# Antibody Fv substitutions against a peptidoglycan binding-like domain

The target is a peptidoglycan binding-like domain-containing protein from Chromatiaceae.

Target sequence: MSQLIRTGSNGALVRDLQSVINLVQRPAPTLTVDGIFGPKTYAAVITFQGRSALKADGLVGPLTSRALVGAVLSMALPQLRTQPR

Starting Fv, numbered sequentially along each chain: VH: DVQLQESGPSLVKPSQTLSLTCSVTGDSVTSDLWSWIRKFPGNRLEYMGYVLYNGVTYYNPSLKSRISITRDTSKNQYYLDLNSVTTEDTATYYCANDVGSYWGQGTLVTVSA VL: DIVLTQSPATLSVTPGNSVSLSCRASQSVGVLVHWYQQKSHESPRLLIKYASRLHSGIPSRFRGRGRGTRFRLSINSVETEDFGMYFCQQMMVDSVTFGGGTKLEIK

Computed backbone of the complex, before any changes:
């Protein structure tokens, strides 16, 4: 990702971001997956950033993207983290 | 069926704090962005600020440190406090959600001695 | 802060004709522009959200377009109930402002 996703961004990457946040981050509200990075998407991003010990600036760059991927993997593969192998 | 209703004084003296309440029904104050907007005589709208569902606020720089927007999730209300008012703060005050899908009816607040 | 400049300040139109209202932002706001109508003694009414998305219950003669710094609201075949004030609003997280408005009045 060569560009930051932030307030004012729109398109498929924002839809992907919103879908991933809805998957990995509760509580409510669930974001509308509309591809528009507005104040509600901003609030969800800074909440995720705070929970992940990132700078809560609402800018989705490499660090936040890696944390989101890690959160997805932790949900999808919980047994891999605890299985003896 | 979201409904918003402003309440508070209609007359405030200069230098006092203007305090208004927005009561929200049909939705939770923790589920949206909640705004205060005012309309001056002469049909000028001014966006005053918002509180987001996670507690983050925005305040119009022209109101600087005079404004505070807070919420009470147990009462499902959010509030406007505007300090040190002058006659230039006389306006109709509205509460509204995010993109303004829902608005209160508005409450006229007059600032005069 | 991001300044929205609406033009013209007043627009006179004969019902049945079409009009276009302009809103220009001092810096890019993406698609985070909303359009409102306000008639005398009423609360503002949302027409268009996110530059181009028609709000539920708004007649299809209203159309929004634009992105970045230039936005337009079009009204095809203006009806008598359309007269009043029109405001654009940008809603970035750290800046939220209204334009000065365009008064749509009968010619």
């Amino acid at each position: 990702m060569s560009q930051l996703i932030r307030t004012g961004s729109n398109g498929a990457l924002v839809r992907d971001l919103q879908s991933v946040i809805n998957l990995v981050q509760r509580p409510a509200p669930t974001l509308t997956v509309d591809g528009i990075f507005g104040p509600k998407t901003y609030a969800a991003v800074i909440t995720f950033q705070g929970r992940s010990a990132l700078k809560a600036d609402g800018l989705v760059g490499p660090l936040t993207s890696r944390a989101l991927v890690g959160a997805v993997l932790s949900m999808a593969l919980p047994q891999l983290r605890t299985q003896p192998r | 069926d979201v409904q918003l209703q402003e309440s508070g004084p209609s007359l405030v003296k200069p230098s006092q704090t203007l305090s208004l309440t927005c009561s929200v029904t049909g939705d939770s104050v923790t589920s949206d962005l909640w705004s205060w907007i005012r309309k001056f005589p002469g049909n000028r709208l001014e966006y005053m600020g918002y509180v987001l569902y996670n507690g983050v606020t925005y305040y119009n720089p022209s109101l600087k440190s005079r404004i505070s927007i807070t919420r009470d999730t147990s009462k499902n209300q959010y509030y406007l406090d505007l300090n040190s008012v002058t006659t230039e703060d006389t306006a109709t005050y509205y509460c509204a959600n995010d993109v303004g899908s829902y608005w209160g009816q508005g409450t006229l607040v007059t600032v005069s001695a | 802060d991001i300044v929205l400049t609406q033009s013209p300040a007043t627009l006179s139109v004969t019902p049945g004709n079409s009009v276009s209202l302009s809103c220009r932002a001092s810096q890019s706001v993406g698609v985070l522009v909303h359009w409102y109508q306000q008639k005398s003694h009423e609360s503002p009414r949302l027409l268009i959200k996110y530059a181009s998305r028609l709000h539920s219950g708004i007649p299809s003669r209203f159309r929004g377009r634009g992105r970045g710094t230039r936005f337009r609201l079009s009204i095809n075949s203006v009806e008598t109930e359309d007269f009043g004030m029109y405001f654009c609003q940008q809603m970035m997280v750290d800046s939220v402002t209204f334009g000065g408005g365009t008064k749509l009045e009968i010619k």

All structures and binding effects here are computed rather than measured, and may be mistaken.

## CDR-H1 and CDR-H2 at the target helix

The first trial, heavy L52F, is predicted to be deleterious relative to the starting design, our initial reference. In CDR-H2, leucine packs against P39 and A43 of the target helix, whereas the phenylalanine variant has no reliable pose. A rigid ring may be hard to fit against these small residues.

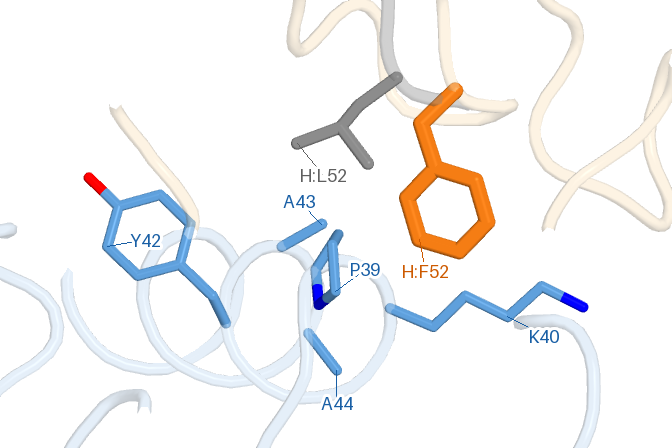
Heavy L52F near target P39, K40, Y42, A43 and A44, with the old side chain gray, the new one orange and target residues blue. In every panel, a dashed line is a polar contact in that particular model; a bond that most other predictions lack is treated as absent in the text.

Heavy G55V is predicted to be strongly beneficial. Glycine makes no consistent target contact, while valine reaches target A43 and I46, and neighboring heavy V56 now packs against target Y42 and A43. Heavy Y53 gives up its packing on target K40 and its hydrogen bonds to the K40 and A44 backbone. Covering the nonpolar helix face apparently outweighs those losses, and this variant becomes the reference.

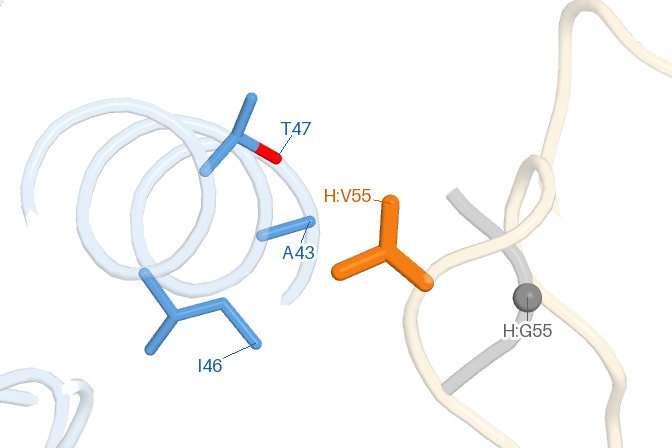
Heavy G55V with target A43, I46 and T47.

In CDR-H1, heavy L33Y is predicted to be strongly deleterious. Leucine lies against target P39, but tyrosine contacts K40 instead. The larger side chain may be unable to reproduce the fit against the proline ring, so leucine stays.

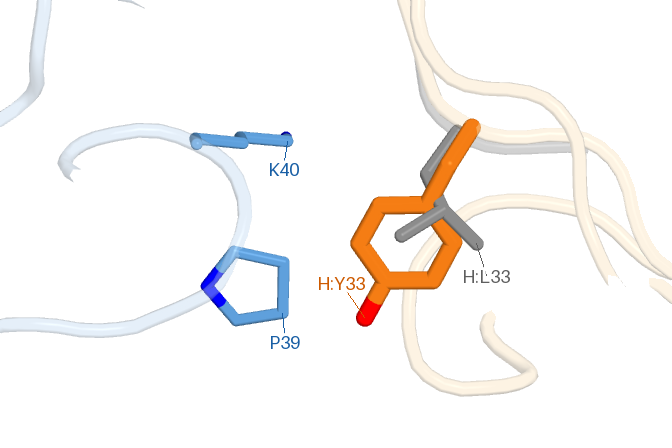
Heavy L33Y with target P39 and K40.

## The D34–I36 loop, N10 and K40

Light R53H, in CDR-L2, is predicted to be neutral. In this reference, arginine only grazes target D34 and I36, and histidine grazes I36 alone. Light V31 and L32 pick up contacts with target N10 and G8, respectively, without a net benefit. The reference keeps arginine.

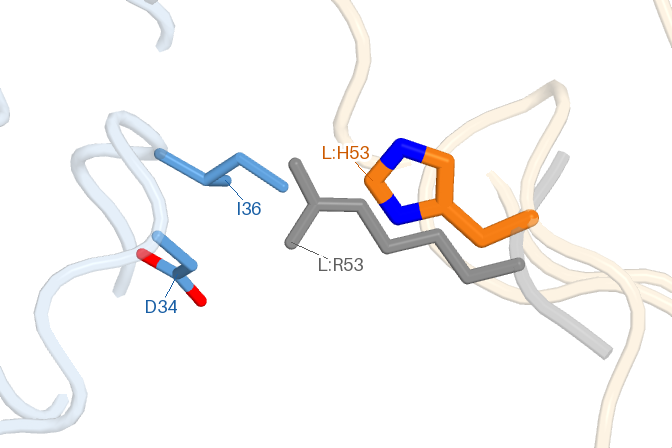
Light R53H with target D34 and I36.

For heavy D32Y, the predicted effect is strongly deleterious. This CDR-H1 aspartate forms a salt bridge with target K40, and with tyrosine the complex cannot be placed with confidence. Replacing a small anion with a bulky, uncharged ring probably removes an anchor.

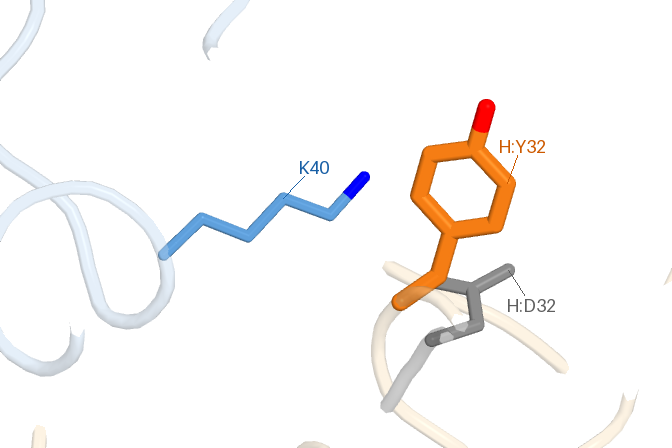
Heavy D32Y with target K40.

Light V31K is predicted to be beneficial and is carried forward into the reference. Valine in CDR-L1 packs against target I36; lysine lies against N10 instead, and light M92 gains contact with target G8. A flexible chain with a polar tip plausibly suits the asparagine's surroundings, although no salt bridge appears.

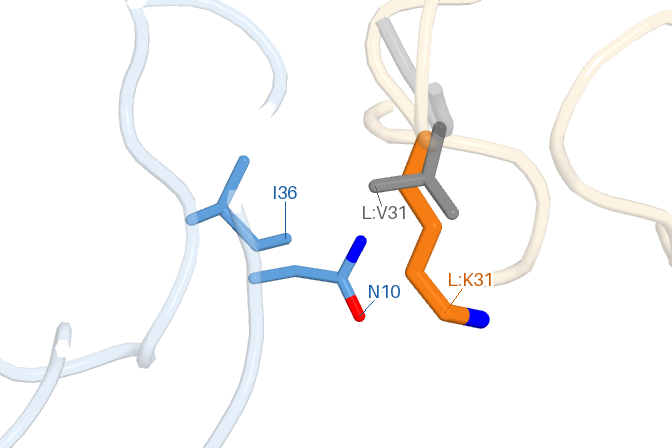
Light V31K with target N10 and I36.

The next trial, light R53Y, is predicted to be deleterious. In the updated reference, arginine forms a salt bridge with target D34, while tyrosine only brushes D34 and I36. Losing the charge pair is a likely cost. Histidine was tolerated earlier, but against a reference that lacked this bridge.

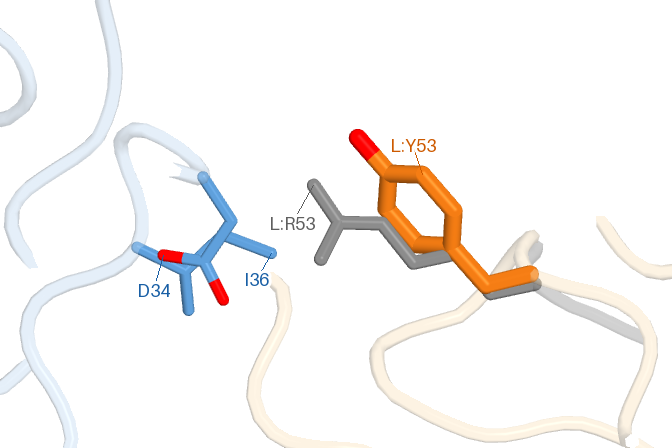
Light R53Y with target D34 and I36.

Light K31I is also predicted to be deleterious. Isoleucine touches both target N10 and I36, where lysine touches just N10, and light M92 loses target G8. Both valine and isoleucine trail lysine, suggesting that this position prefers a flexible, polar side chain to a branched hydrophobic one.

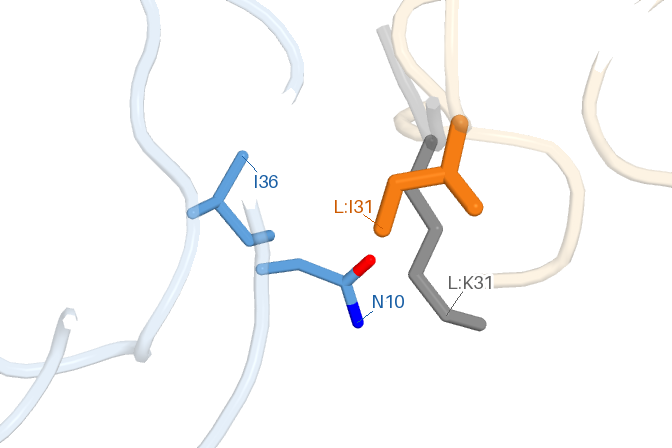
Light K31I with target N10 and I36.

## Both chains around the start of the helix

Heavy L52R is predicted to be strongly deleterious. Leucine now packs against target P39, K40 and A43, and the arginine variant has no dependable pose. Positive charge beside K40 could hurt, but the earlier phenylalanine result suggests that size and shape matter too.

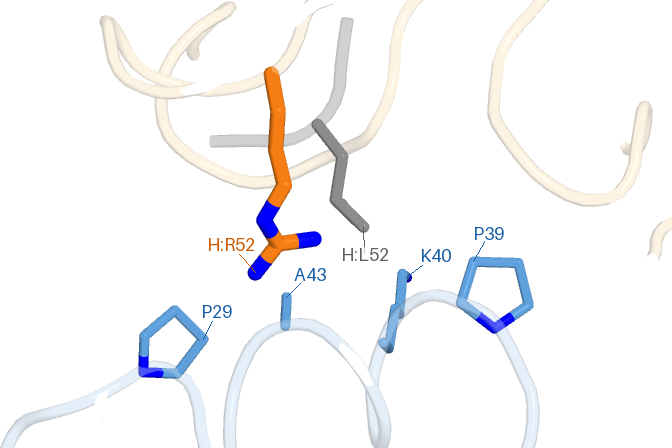
Heavy L52R, with the variant laid onto the earlier design's pose, near target P29, P39, K40 and A43.

Repeated on the current reference, heavy D32Y is again predicted to be strongly deleterious. This time there is a pose to inspect: tyrosine rests against target P29, and the aspartate's salt bridge to K40 is gone. Packing on a loop proline seems a poor replacement for pairing with the lysine.

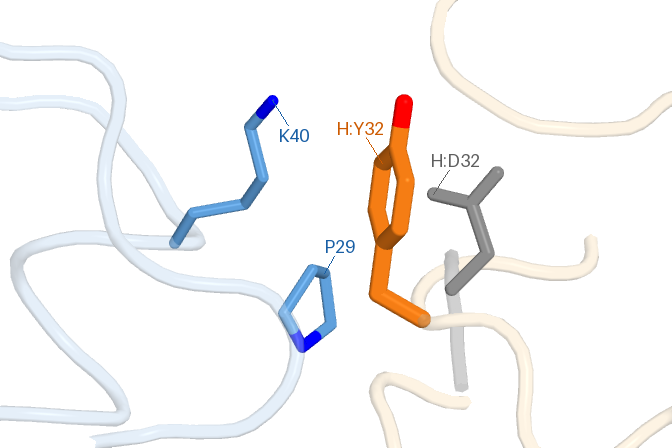
Heavy D32Y with target P29 and K40.

Removing a hydroxyl in CDR-H2 with heavy Y50F is predicted to be neutral. Tyrosine makes only a glancing contact with target P39, and phenylalanine makes no consistent one. The hydroxyl appears to contribute little, and the reference is unchanged.

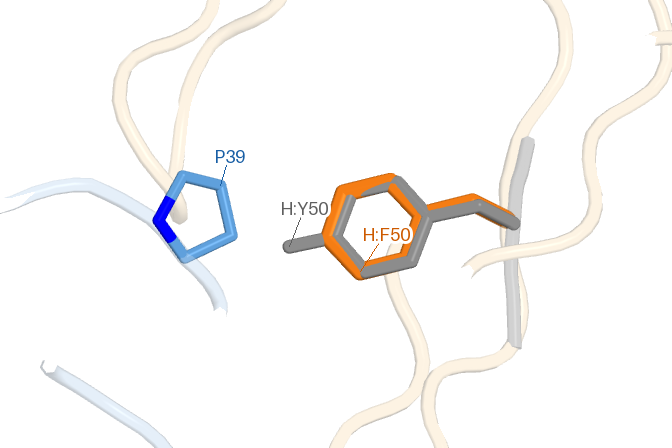
Heavy Y50F with target P39.

In CDR-L3, light V93L is predicted to be deleterious. Valine touches target T7, P39 and Y42, spanning a loop and the helix. Leucine keeps T7 and Y42 but loses P39. Both side chains are hydrophobic, so the difference probably lies in shape, with valine branching closer to the backbone.

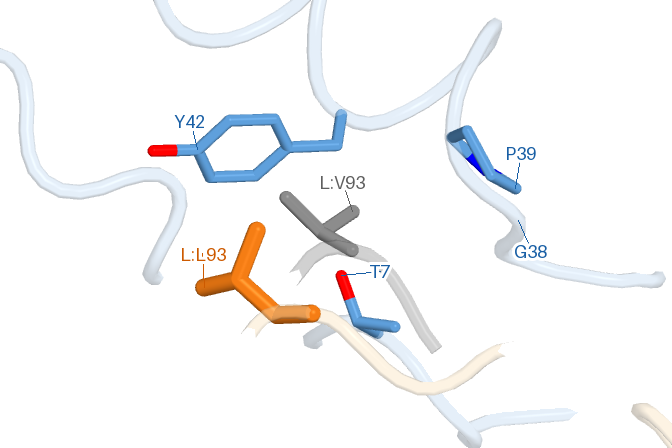
Light V93L with target T7, G38, P39 and Y42.

A strongly deleterious effect is predicted for light L32Y. This CDR-L1 leucine packs against target G38, just before the helix, and the tyrosine variant yields no trustworthy pose. Glycine lets a partner approach the backbone closely, which may leave too little room for a ring.

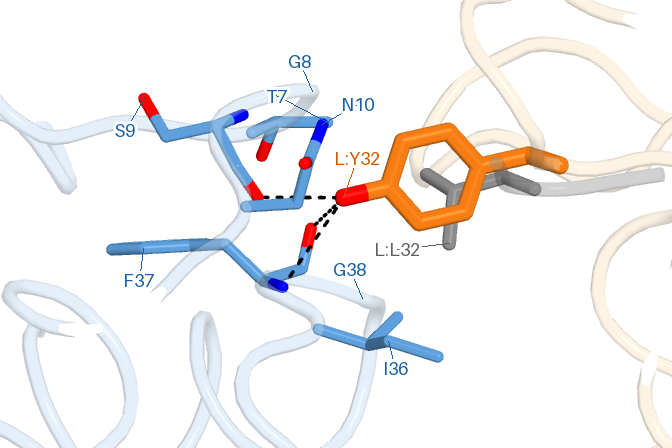
Light L32Y with target T7, G8, S9, N10, I36, F37 and G38.

Heavy L52F, now tried on the current reference, is predicted to be strongly deleterious. Phenylalanine retains leucine's contacts with target K40 and A43 but loses P39, and heavy Y53 comes off A43. The ring seems to disturb how CDR-H2 sits on the helix, consistent with a site sized for leucine.

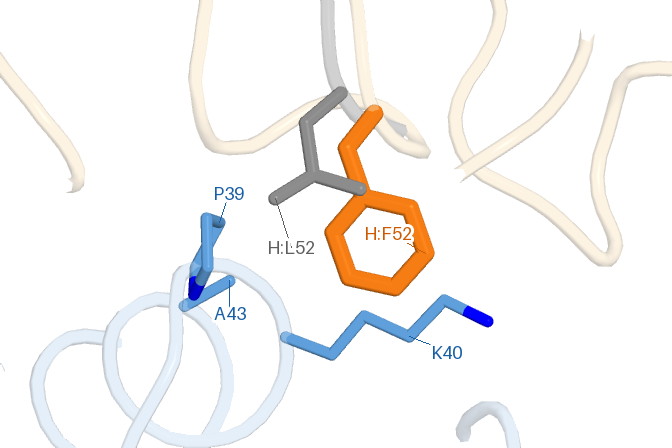
Heavy L52F with target P39, K40 and A43.

## CDR-H2 along the helix and the light-chain loops

Heavy V55W is predicted to be strongly deleterious. Valine's packing against target A43 and I46 disappears, and tryptophan finds no stable contact in its place. With glycine apparently too small and tryptophan too large, this patch seems to suit a compact hydrophobic side chain.

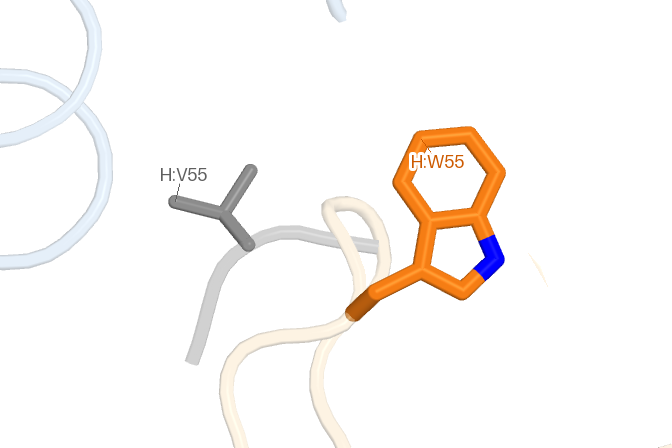
Heavy V55W, with the old binder laid onto the new pose and no target residue close enough to be drawn.

Shortening a CDR-L3 side chain with light M92S is likewise predicted to be strongly deleterious. Methionine lies against target T7 and G8, whereas serine only skims T7 and P39. Light V93 also loses target P39. The long methionine probably fills space along the loop and helps position its neighbor.

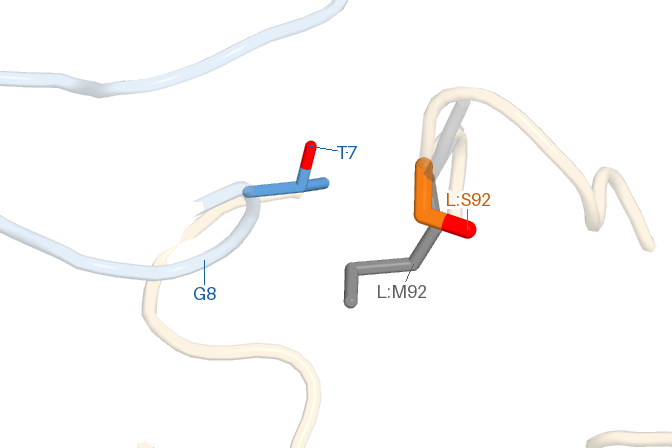
Light M92S with target T7 and G8.

Light Y50K, in CDR-L2, is predicted to be neutral. Lysine preserves tyrosine's packing against target I36 and adds a salt bridge to D34. Light K31 also gains target I36, and light L32 gains I36 and F37. These contacts do not explain the lack of improvement, and the reference keeps tyrosine.

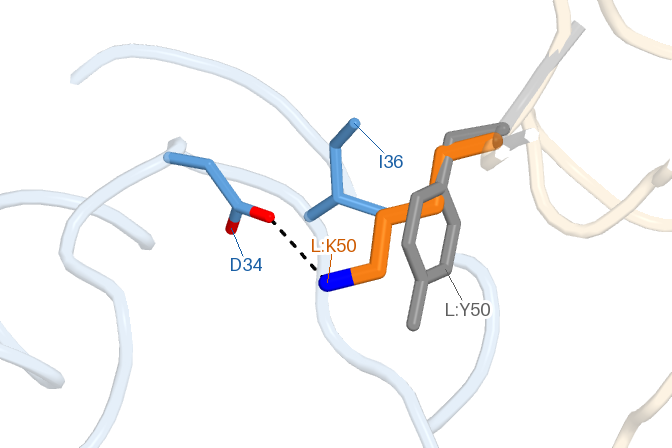
Light Y50K with target D34 and I36.

With heavy V56I, the predicted effect is neutral too, so valine stays. Both side chains pack against target Y42 and A43, suggesting room for an extra carbon but no reward for it. Light M92 loses target G8 here without a clear penalty, so that contact alone is unlikely to explain the results at light positions 31 and 92.

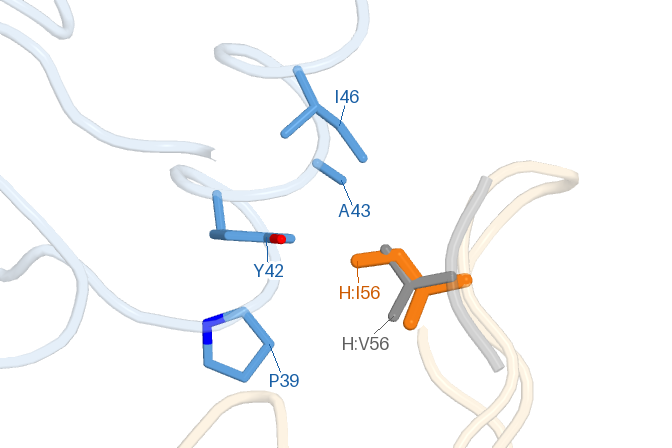
Heavy V56I with target P39, Y42, A43 and I46.

## The interface as a whole

The best design carries heavy G55V + light V31K. It is predicted to be a large improvement over the start, and its interface is modelled with confidence.

Final Fv: VH: DVQLQESGPSLVKPSQTLSLTCSVTGDSVTSDLWSWIRKFPGNRLEYMGYVLYNVVTYYNPSLKSRISITRDTSKNQYYLDLNSVTTEDTATYYCANDVGSYWGQGTLVTVSA VL: DIVLTQSPATLSVTPGNSVSLSCRASQSVGKLVHWYQQKSHESPRLLIKYASRLHSGIPSRFRGRGRGTRFRLSINSVETEDFGMYFCQQMMVDSVTFGGGTKLEIK

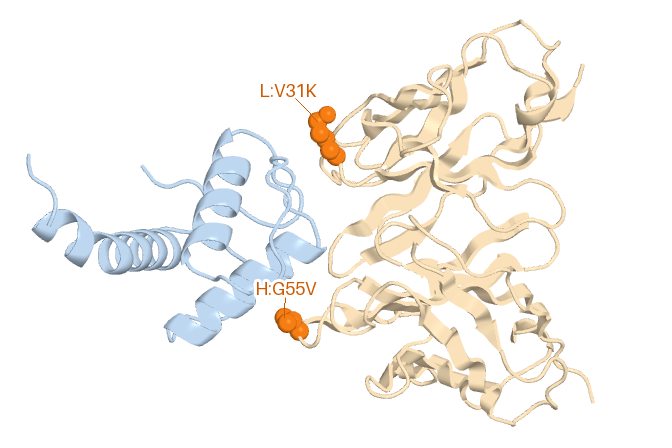
The final complex, with the target pale blue, the binder pale orange and the side chains that differ from the start as orange spheres.

On the target helix, the predictions favor modestly sized aliphatic side chains: heavy L52 against P39, K40 and A43, heavy V55 against A43 and I46, and valine or isoleucine at heavy 56 against Y42 and A43. Light V93 links target P39 and Y42 to T7. Heavy L33 is also preferred over tyrosine, although it is not among the final model's steady contacts.

Target K40 appears to want negative charge, supplied by heavy D32 and by heavy D98, which no trial varies. Along the target loops, the predictions favor light R53 opposite D34, flexible, polar light K31 at N10, light L32 at G38, and the long light M92 at T7 and G8. Light position 50 accepts tyrosine or lysine against target I36.

The predictions argue against aromatic rings at heavy 32, 33, 52 and 55 or light 32, arginine at heavy 52, tyrosine at light 53, isoleucine at light 31, serine at light 92 and leucine at light 93. Above all, they favor a close aliphatic fit around target P39 and A43 with the K40 salt bridges intact.